# Mutational analysis of a minibinder against a Hymenobacter acyl carrier protein

The starting design is a 68-residue helical minibinder that rests its second and third helices against an acyl carrier protein from Hymenobacter. The structures and binding effects described here are all computed, and none has been measured.

Target sequence: METAQAVLAFIQEATGTQDLPLTPATSFEEDLGVTGDDAVRLLQDLAARYHVDLAHLRWDKYFHPEPSLGVRYRAVAPFTVGDILRAVEHGGFGPAHS

Starting binder sequence: SEAAEAEMVEAFRAEMEEVRETVPDPEYVIVLIKHGRSELGKRLKSSEAKKRLRAVAKELFAEVRARQ

In silico complex, binder last:
Amino acid sequence: METAQAVLAFIQEATGTQDLPLTPATSFEEDLGVTGDDAVRLLQDLAARYHVDLAHLRWDKYFHPEPSLGVRYRAVAPFTVGDILRAVEHGGFGPAHS
Amino acid sequence: SEAAEAEMVEAFRAEMEEVRETVPDPEYVIVLIKHGRSELGKRLKSSEAKKRLRAVAKELFAEVRARQ
């Protein structure tokens, strides 16, 4: 309970969205505007603070690479506040994220 | 200023609408919107401009997806 509140506050401060109530459905890229290298940095900082193992996170499932010519892009799944809250609870990412 | 930042957000909208009309791969359009939103968001100081940018991006994503 308190950990979940702390994680939400951490996300809001890191993204400048203190004005936005966060829900489990809130998307990092589409709702919070965190993408690319900024998303990697945020998740690494959060993982270090809350002891989340990132080893099994399928980055390519949730995040597009930086724009580049000649790259074929495919749809990605939303990465949400709910995903982070579950990862913090479990200490890492499971098969649903791989 | 707030006025200048509001103009930056409207210019972003116009630019992304042009991208949507000229870039054939809709997923690449999504990538460009996400990247441009992220870069512009770093430059904005005004809370109102940041809120507007979030709204504009949401509208742009909806427009791209509606065409698929």

Helix 2 forms most of the interface. Its E27, Y28, V31, L32 and H35 cover a loop region of the target that includes H64, E66, P67 and Y73, while K34, R37, S38 and K42 face an acidic stretch running from the target's E29 to D38. From helix 3, K51 and R54 reach target D19, and F61 and R65 meet target E30.

Each round mutates the binder and compares the variant with the parent, the best design up to that point.

## Round 1: L32I

The binder bearing L32I is predicted to perform like the parent. The leucine in helix 2 rests against target P67, whereas isoleucine, which branches closer to the backbone, finds no lasting partner. This small hydrophobic contact appears dispensable, and the parent is unchanged.

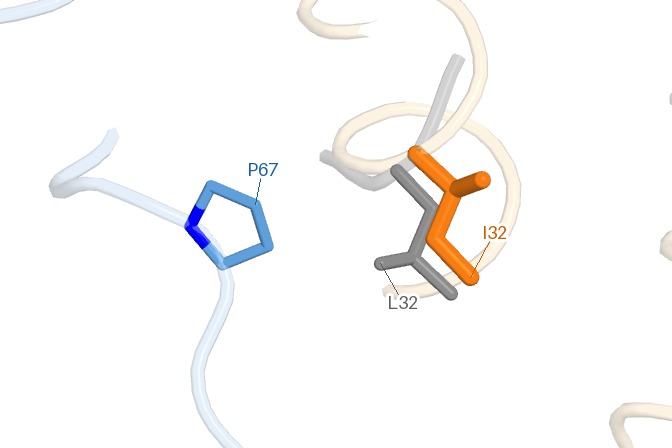
The L32I site beside target P67, with the old side chain in gray, the new one in orange and target residues in blue. Throughout, dashed lines are the polar contacts of just the one model drawn; the text counts only contacts that most of the models share.

## Round 2: K42N

With K42N in place, the binder matches the parent in predicted binding. The lysine's salt bridge with target D38 becomes a hydrogen bond from asparagine, and binder H35 gains contact with target E66. A neutral donor seems an adequate substitute for the charge, but the mutation is not kept.

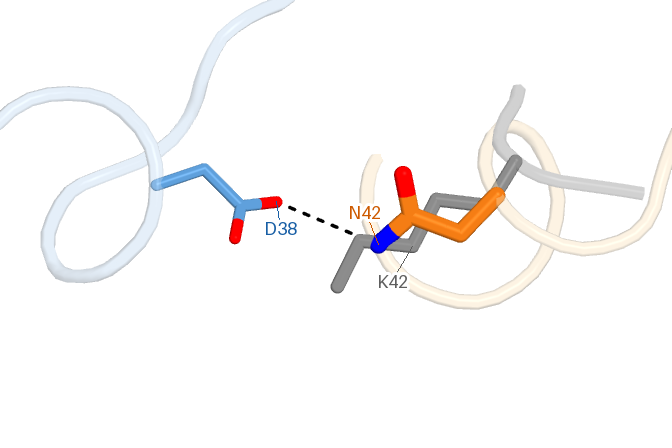
K42N and target D38.

## Round 3: Y28L + R37N + F61K

Y28L + R37N + F61K is predicted to leave binding about unchanged. Leucine preserves the contact with target Y73, and K61 turns a contact with target E30 into a salt bridge. Asparagine, however, only grazes target G33 and loses the arginine's hydrogen bonds to the backbone of E29 and E30. Binder K34 also gains a salt bridge to E30, so gains and losses may cancel. The parent stands.

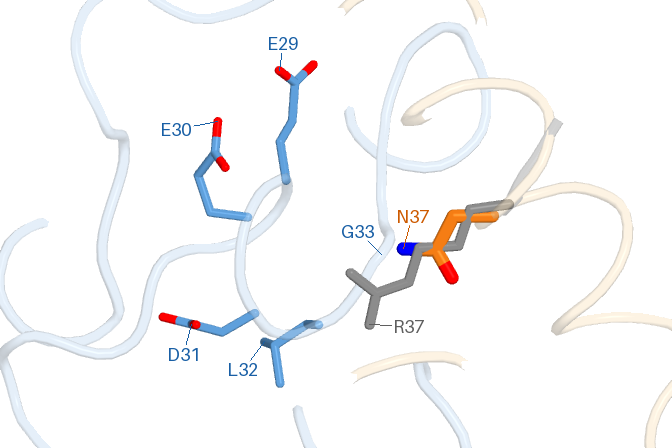
R37N beside the target segment from E29 to G33.

## Round 4: E27D + R54K + R65A

E27D + R54K + R65A lowers predicted affinity. The variant cannot be placed reliably on the target, so its contacts are unknown. Aspartate may be too short for the parent's hydrogen bond to target H64, lysine alters the partner of target D19, and alanine cannot form a salt bridge with target E30. Any of these could contribute, and all are discarded.

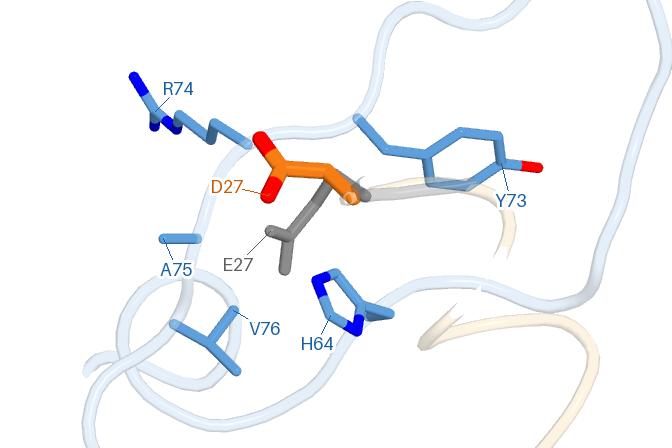
E27D laid onto the parent's pose, near target H64, Y73, R74, A75 and V76.

## Round 5: R54S

If R54S is introduced, the target is expected to find the binder a comparable partner. The salt bridge from helix 3 to target D19 gives way to a serine hydrogen bond with the backbone of target D31. Binder S47 now hydrogen-bonds to D19, which may compensate for the lost charge pair. The parent keeps its arginine.

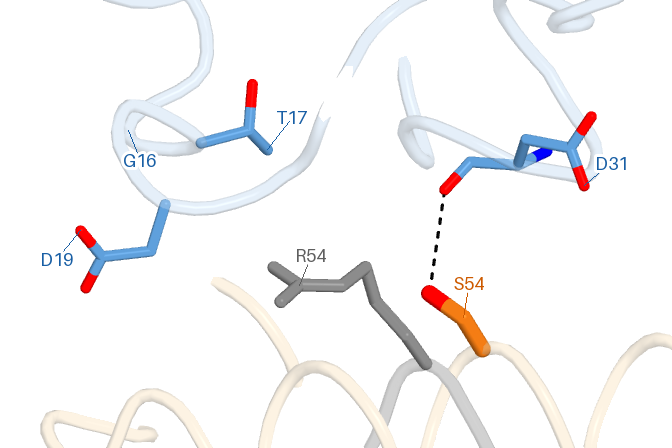
R54S with target G16, T17, D19 and D31.

## Round 6: E27K + Y28F + F61V

The binder bearing E27K + Y28F + F61V is predicted to underperform the parent. No dependable model of the complex emerges. Charge reversal beside target H64 and R74 is a plausible cause, but it cannot be separated from the loss of a hydroxyl near target Y73 or of a ring against target E30. None of the three is retained.

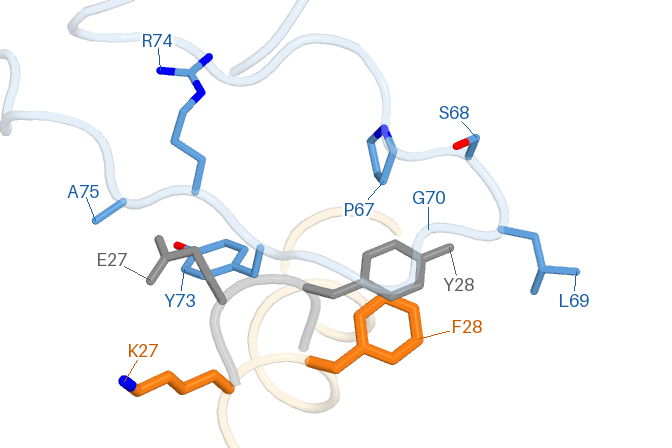
E27K and Y28F near target P67, Y73, R74 and A75.

## Round 7: E27V

With E27V in place, the binder is computed to match the parent. Valine still touches target Y73 and R74 but gives up A75 and the hydrogen bond to H64. The glutamate's charge therefore seems unnecessary in this background, where a small nonpolar group serves about as well. E27 remains in the parent.

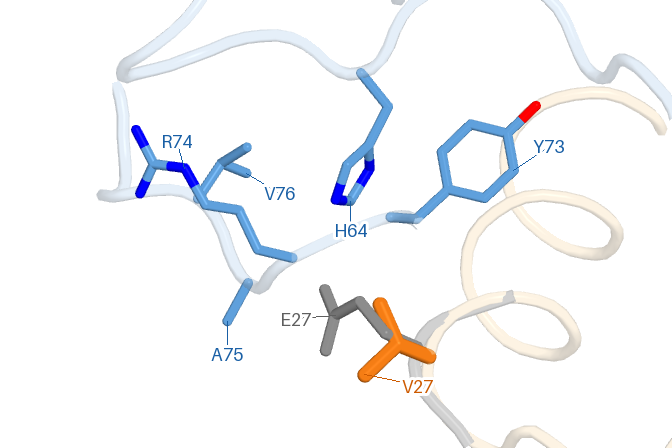
E27V with target H64, Y73, R74, A75 and V76.

## Round 8: V31L + K34Y + K51N

V31L + K34Y + K51N is predicted to weaken binding. The binding mode becomes uncertain, leaving only the parent's contacts as a guide. Leucine reshapes the side chain seated among target H64, P67 and Y73, tyrosine removes the charge paired with target E29, and asparagine shortens the reach toward target D19. Their effects cannot be separated, and the set is dropped.

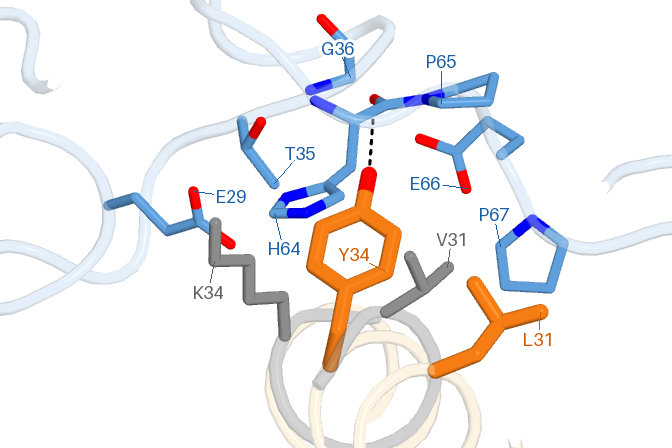
K34Y and V31L near target E29, T35, H64 and P67.

## Round 9: S38L + R54Y + R65K

S38L + R54Y + R65K reduces computed affinity. The model offers no trustworthy arrangement of the two chains. Leucine cannot make the serine's hydrogen bond to target D38, tyrosine puts a neutral ring near target D19, and lysine shortens the partner of target E30. Since R54S is tolerated, losing the charge at position 54 is unlikely to be the whole explanation. The parent is retained.

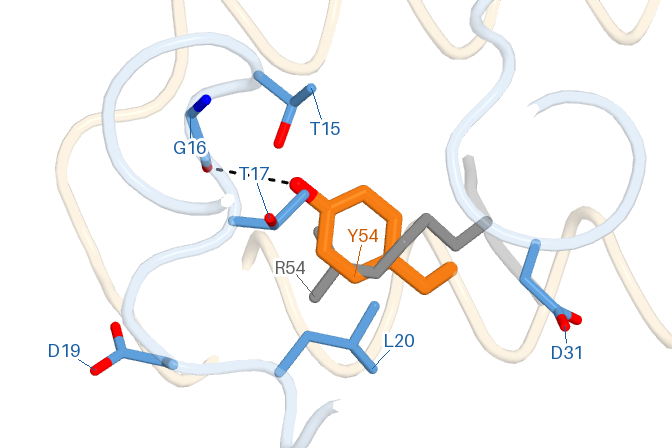
R54Y near target T17, D19, L20 and D31.

## Round 10: E27Y + V31I + R65A

With E27Y + V31I + R65A, the target is expected to find the binder a looser partner. Its position on the target is unresolved. Two mutations add bulk beside target H64 and Y73, and the third removes a salt bridge to target E30. All three sets that alter R65 have fared worse, which hints at a role for this arginine without isolating it. This set is also rejected.

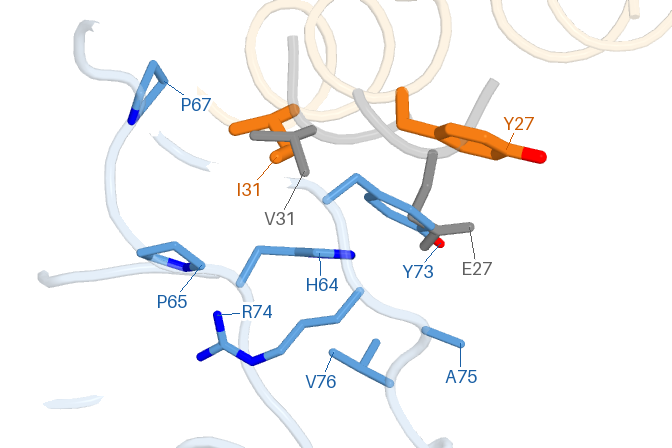
V31I and E27Y near target H64, P67, Y73 and R74.

## Round 11: R37M

The binder bearing R37M is predicted to outperform the parent by a wide margin. Arginine's hydrogen bonds to the backbone of target E29 and E30 disappear, and methionine lies against E30 and G33 instead. Binder K34 adds a salt bridge to E30, and binder S38 hydrogen-bonds to the backbone of G33.

Similar neighboring contacts arise in rounds 3 and 5 without benefit, so the methionine itself probably matters. A flexible, nonpolar chain may cover this surface without the cost of stripping water from a charged group. The R37M variant becomes the parent.

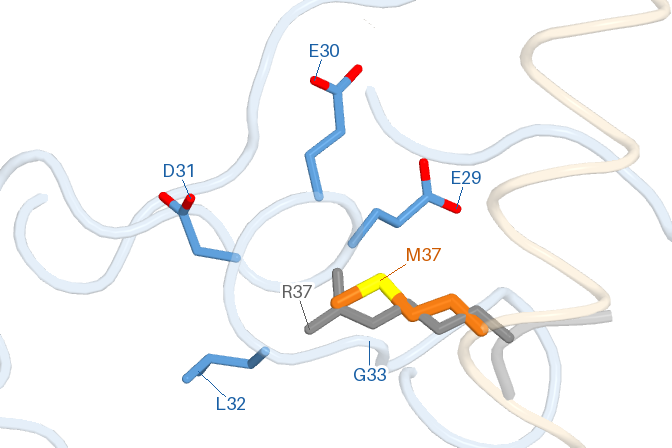
R37M against target E29, E30, D31, L32 and G33.

## Round 12: V31L

With V31L in place, the binder underperforms the parent in the prediction. Leucine touches the same target residues as valine, namely H64, P67 and Y73, but binder E27 and K34 both lose their hydrogen bonds to H64. Leucine's shape may disturb this region without adding useful contact in return. It is not adopted.

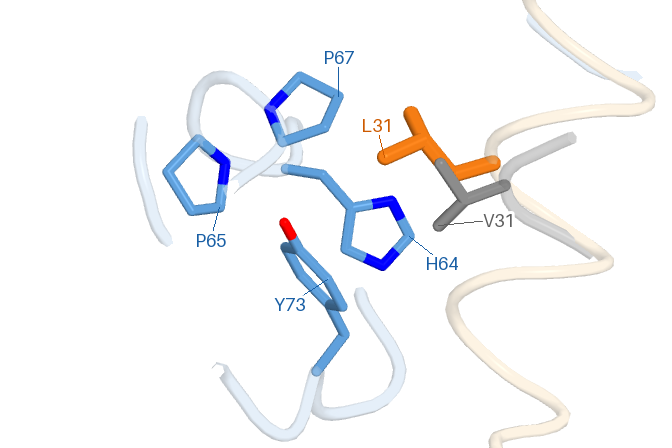
V31L among target H64, P65, P67 and Y73.

## Round 13: Y28E + V31F + F61L

Y28E + V31F + F61L is predicted to leave binding much as it is. Each new residue keeps its predecessor's target partners: Y73 for E28, the H64, P67 and Y73 cluster for F31, and E30 for L61. Both hydrogen bonds to H64 are again lost, so that loss alone is unlikely to explain round 12. Position 31 can evidently hold a ring, suggesting that shape matters more than size. The parent does not change.

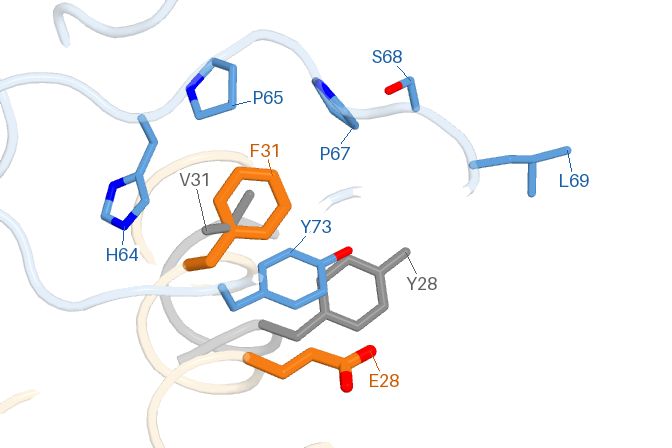
V31F and Y28E near target H64, P67, L69 and Y73.

## Round 14: K34R

K34R sharply lowers predicted affinity. In the parent, this helix 2 lysine forms salt bridges with target E29 and E30 and a hydrogen bond with H64. Arginine preserves the charge, yet the variant has no reliable placement. Its broad, planar guanidinium group may not fit where the compact amine joins three partners. Lysine stays.

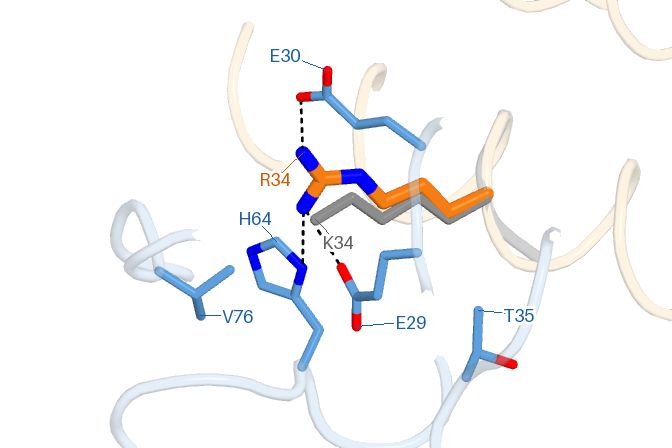
K34R near target E29, E30, T35, H64 and V76.

## Round 15: V31F + H35K + F61L

Given V31F + H35K + F61L, the target is expected to find the binder a far tighter partner. Phenylalanine retains valine's contacts with target H64, P67 and Y73 and extends to T35 and E66. Histidine's hydrogen bond to target E66 and contact with P67 give way to lysine salt bridges with both D38 and E66, plus a hydrogen bond to T35. L61 only brushes target E30, while binder M37 shifts onto target L32.

Round 13 shares V31F and F61L without a gain, which points toward a lysine well suited to linking two carboxylates. That round also carries Y28E, however, so the contribution of H35K is not isolated. All three mutations pass into the new parent.

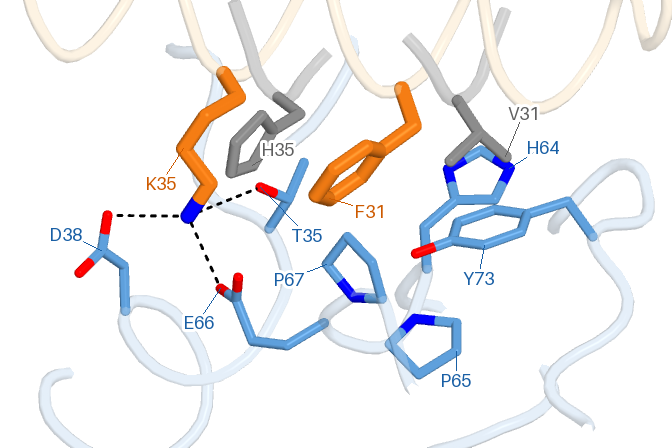
V31F and H35K with target T35, D38, H64, E66, P67 and Y73.

## Round 16: M37F

The binder bearing M37F is predicted to fall far short of the parent. Methionine touches target L32, whereas phenylalanine spreads across E30, D31, L32 and G33. Further along the helix, binder E27 loses its hydrogen bond to target H64, Y28 leaves target P67, and F31 leaves target T35. The rigid ring may displace the helix, so hydrophobicity alone seems insufficient here. Methionine is kept.

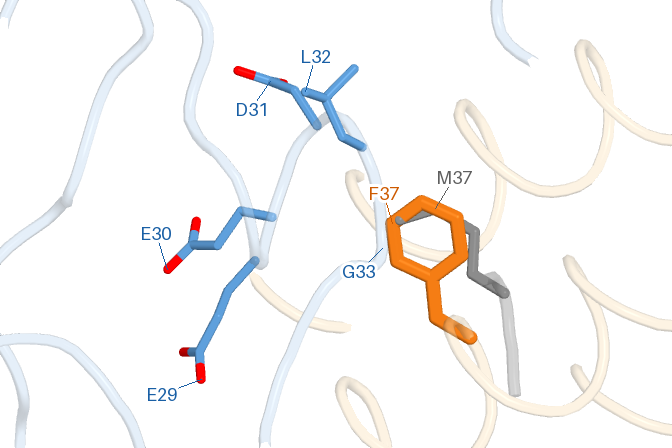
M37F against the target segment from E29 to G33.

## Round 17: K34V

With K34V in place, the binder is modelled to underperform the parent. Valine touches target E29, G33 and T35 but cannot replace the salt bridges to E29 and E30. Binder K35 also loses its hydrogen bond to target T35, and binder E39 comes close to the similarly charged target D38. Together with K34R, this suggests that the site needs both lysine's charge and its slender shape. The mutation is discarded.

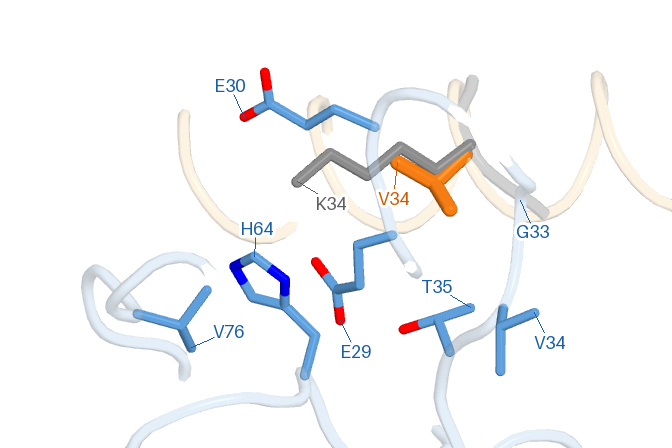
K34V with target E29, E30, G33, T35 and H64.

## Round 18: K35F

K35F is predicted to weaken binding greatly. Phenylalanine rests on target P67 but forfeits the salt bridges to D38 and E66 and the hydrogen bond to T35. Binder E27 and Y28 lose contacts as well. A nonpolar ring appears a poor exchange for this polar network, and the parent retains K35.

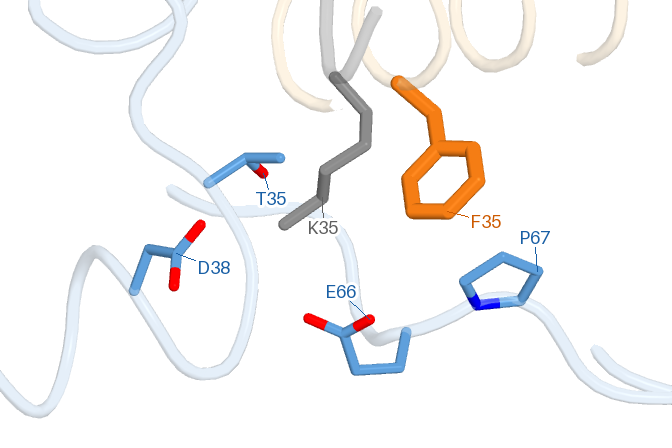
K35F near target T35, D38, E66 and P67.

## The final design and what the predictions favor

The best design comes from round 15 and carries V31F + H35K + R37M + F61L. It has a confidently modelled interface and is predicted to bind far better than the starting design.

Final binder sequence: SEAAEAEMVEAFRAEMEEVRETVPDPEYVIFLIKKGMSELGKRLKSSEAKKRLRAVAKELLAEVRARQ

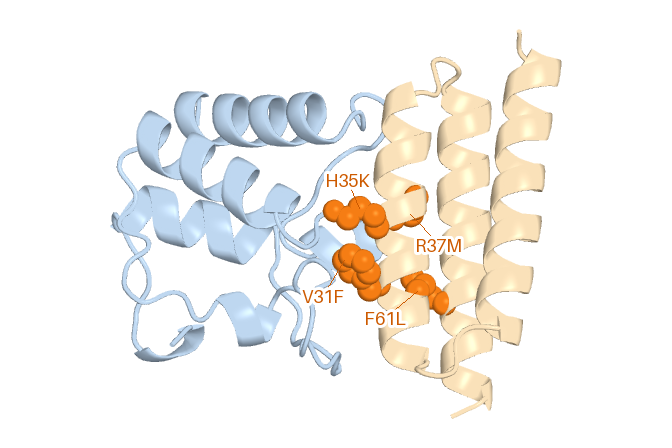
The final complex, with the target in pale blue, the binder in pale orange and the side chains that differ from the start as orange spheres.

The predictions favor an interface centered on four positions of binder helix 2. Position 34 calls for lysine to pair with target E29 and E30, and position 35 for lysine to link target D38 and E66. Position 37 favors flexible, nonpolar methionine near target L32 and G33. Position 31 accommodates phenylalanine against target H64, P67 and Y73, although its benefit is seen only in combination.

The periphery is more permissive. Binder positions 27, 32, 42 and 54 each accept a single substitution with little predicted effect, and positions 28 and 61 vary within tolerated sets. S38 and R65 are sensibly kept, though they are altered only alongside other residues.

The predictions argue against leucine at position 31, arginine or valine at 34, and phenylalanine at 35 or 37. At these central positions, neither conserving a charge nor touching more target residues is enough, and the favored side chain appears to be one that suits both the local chemistry and the available space.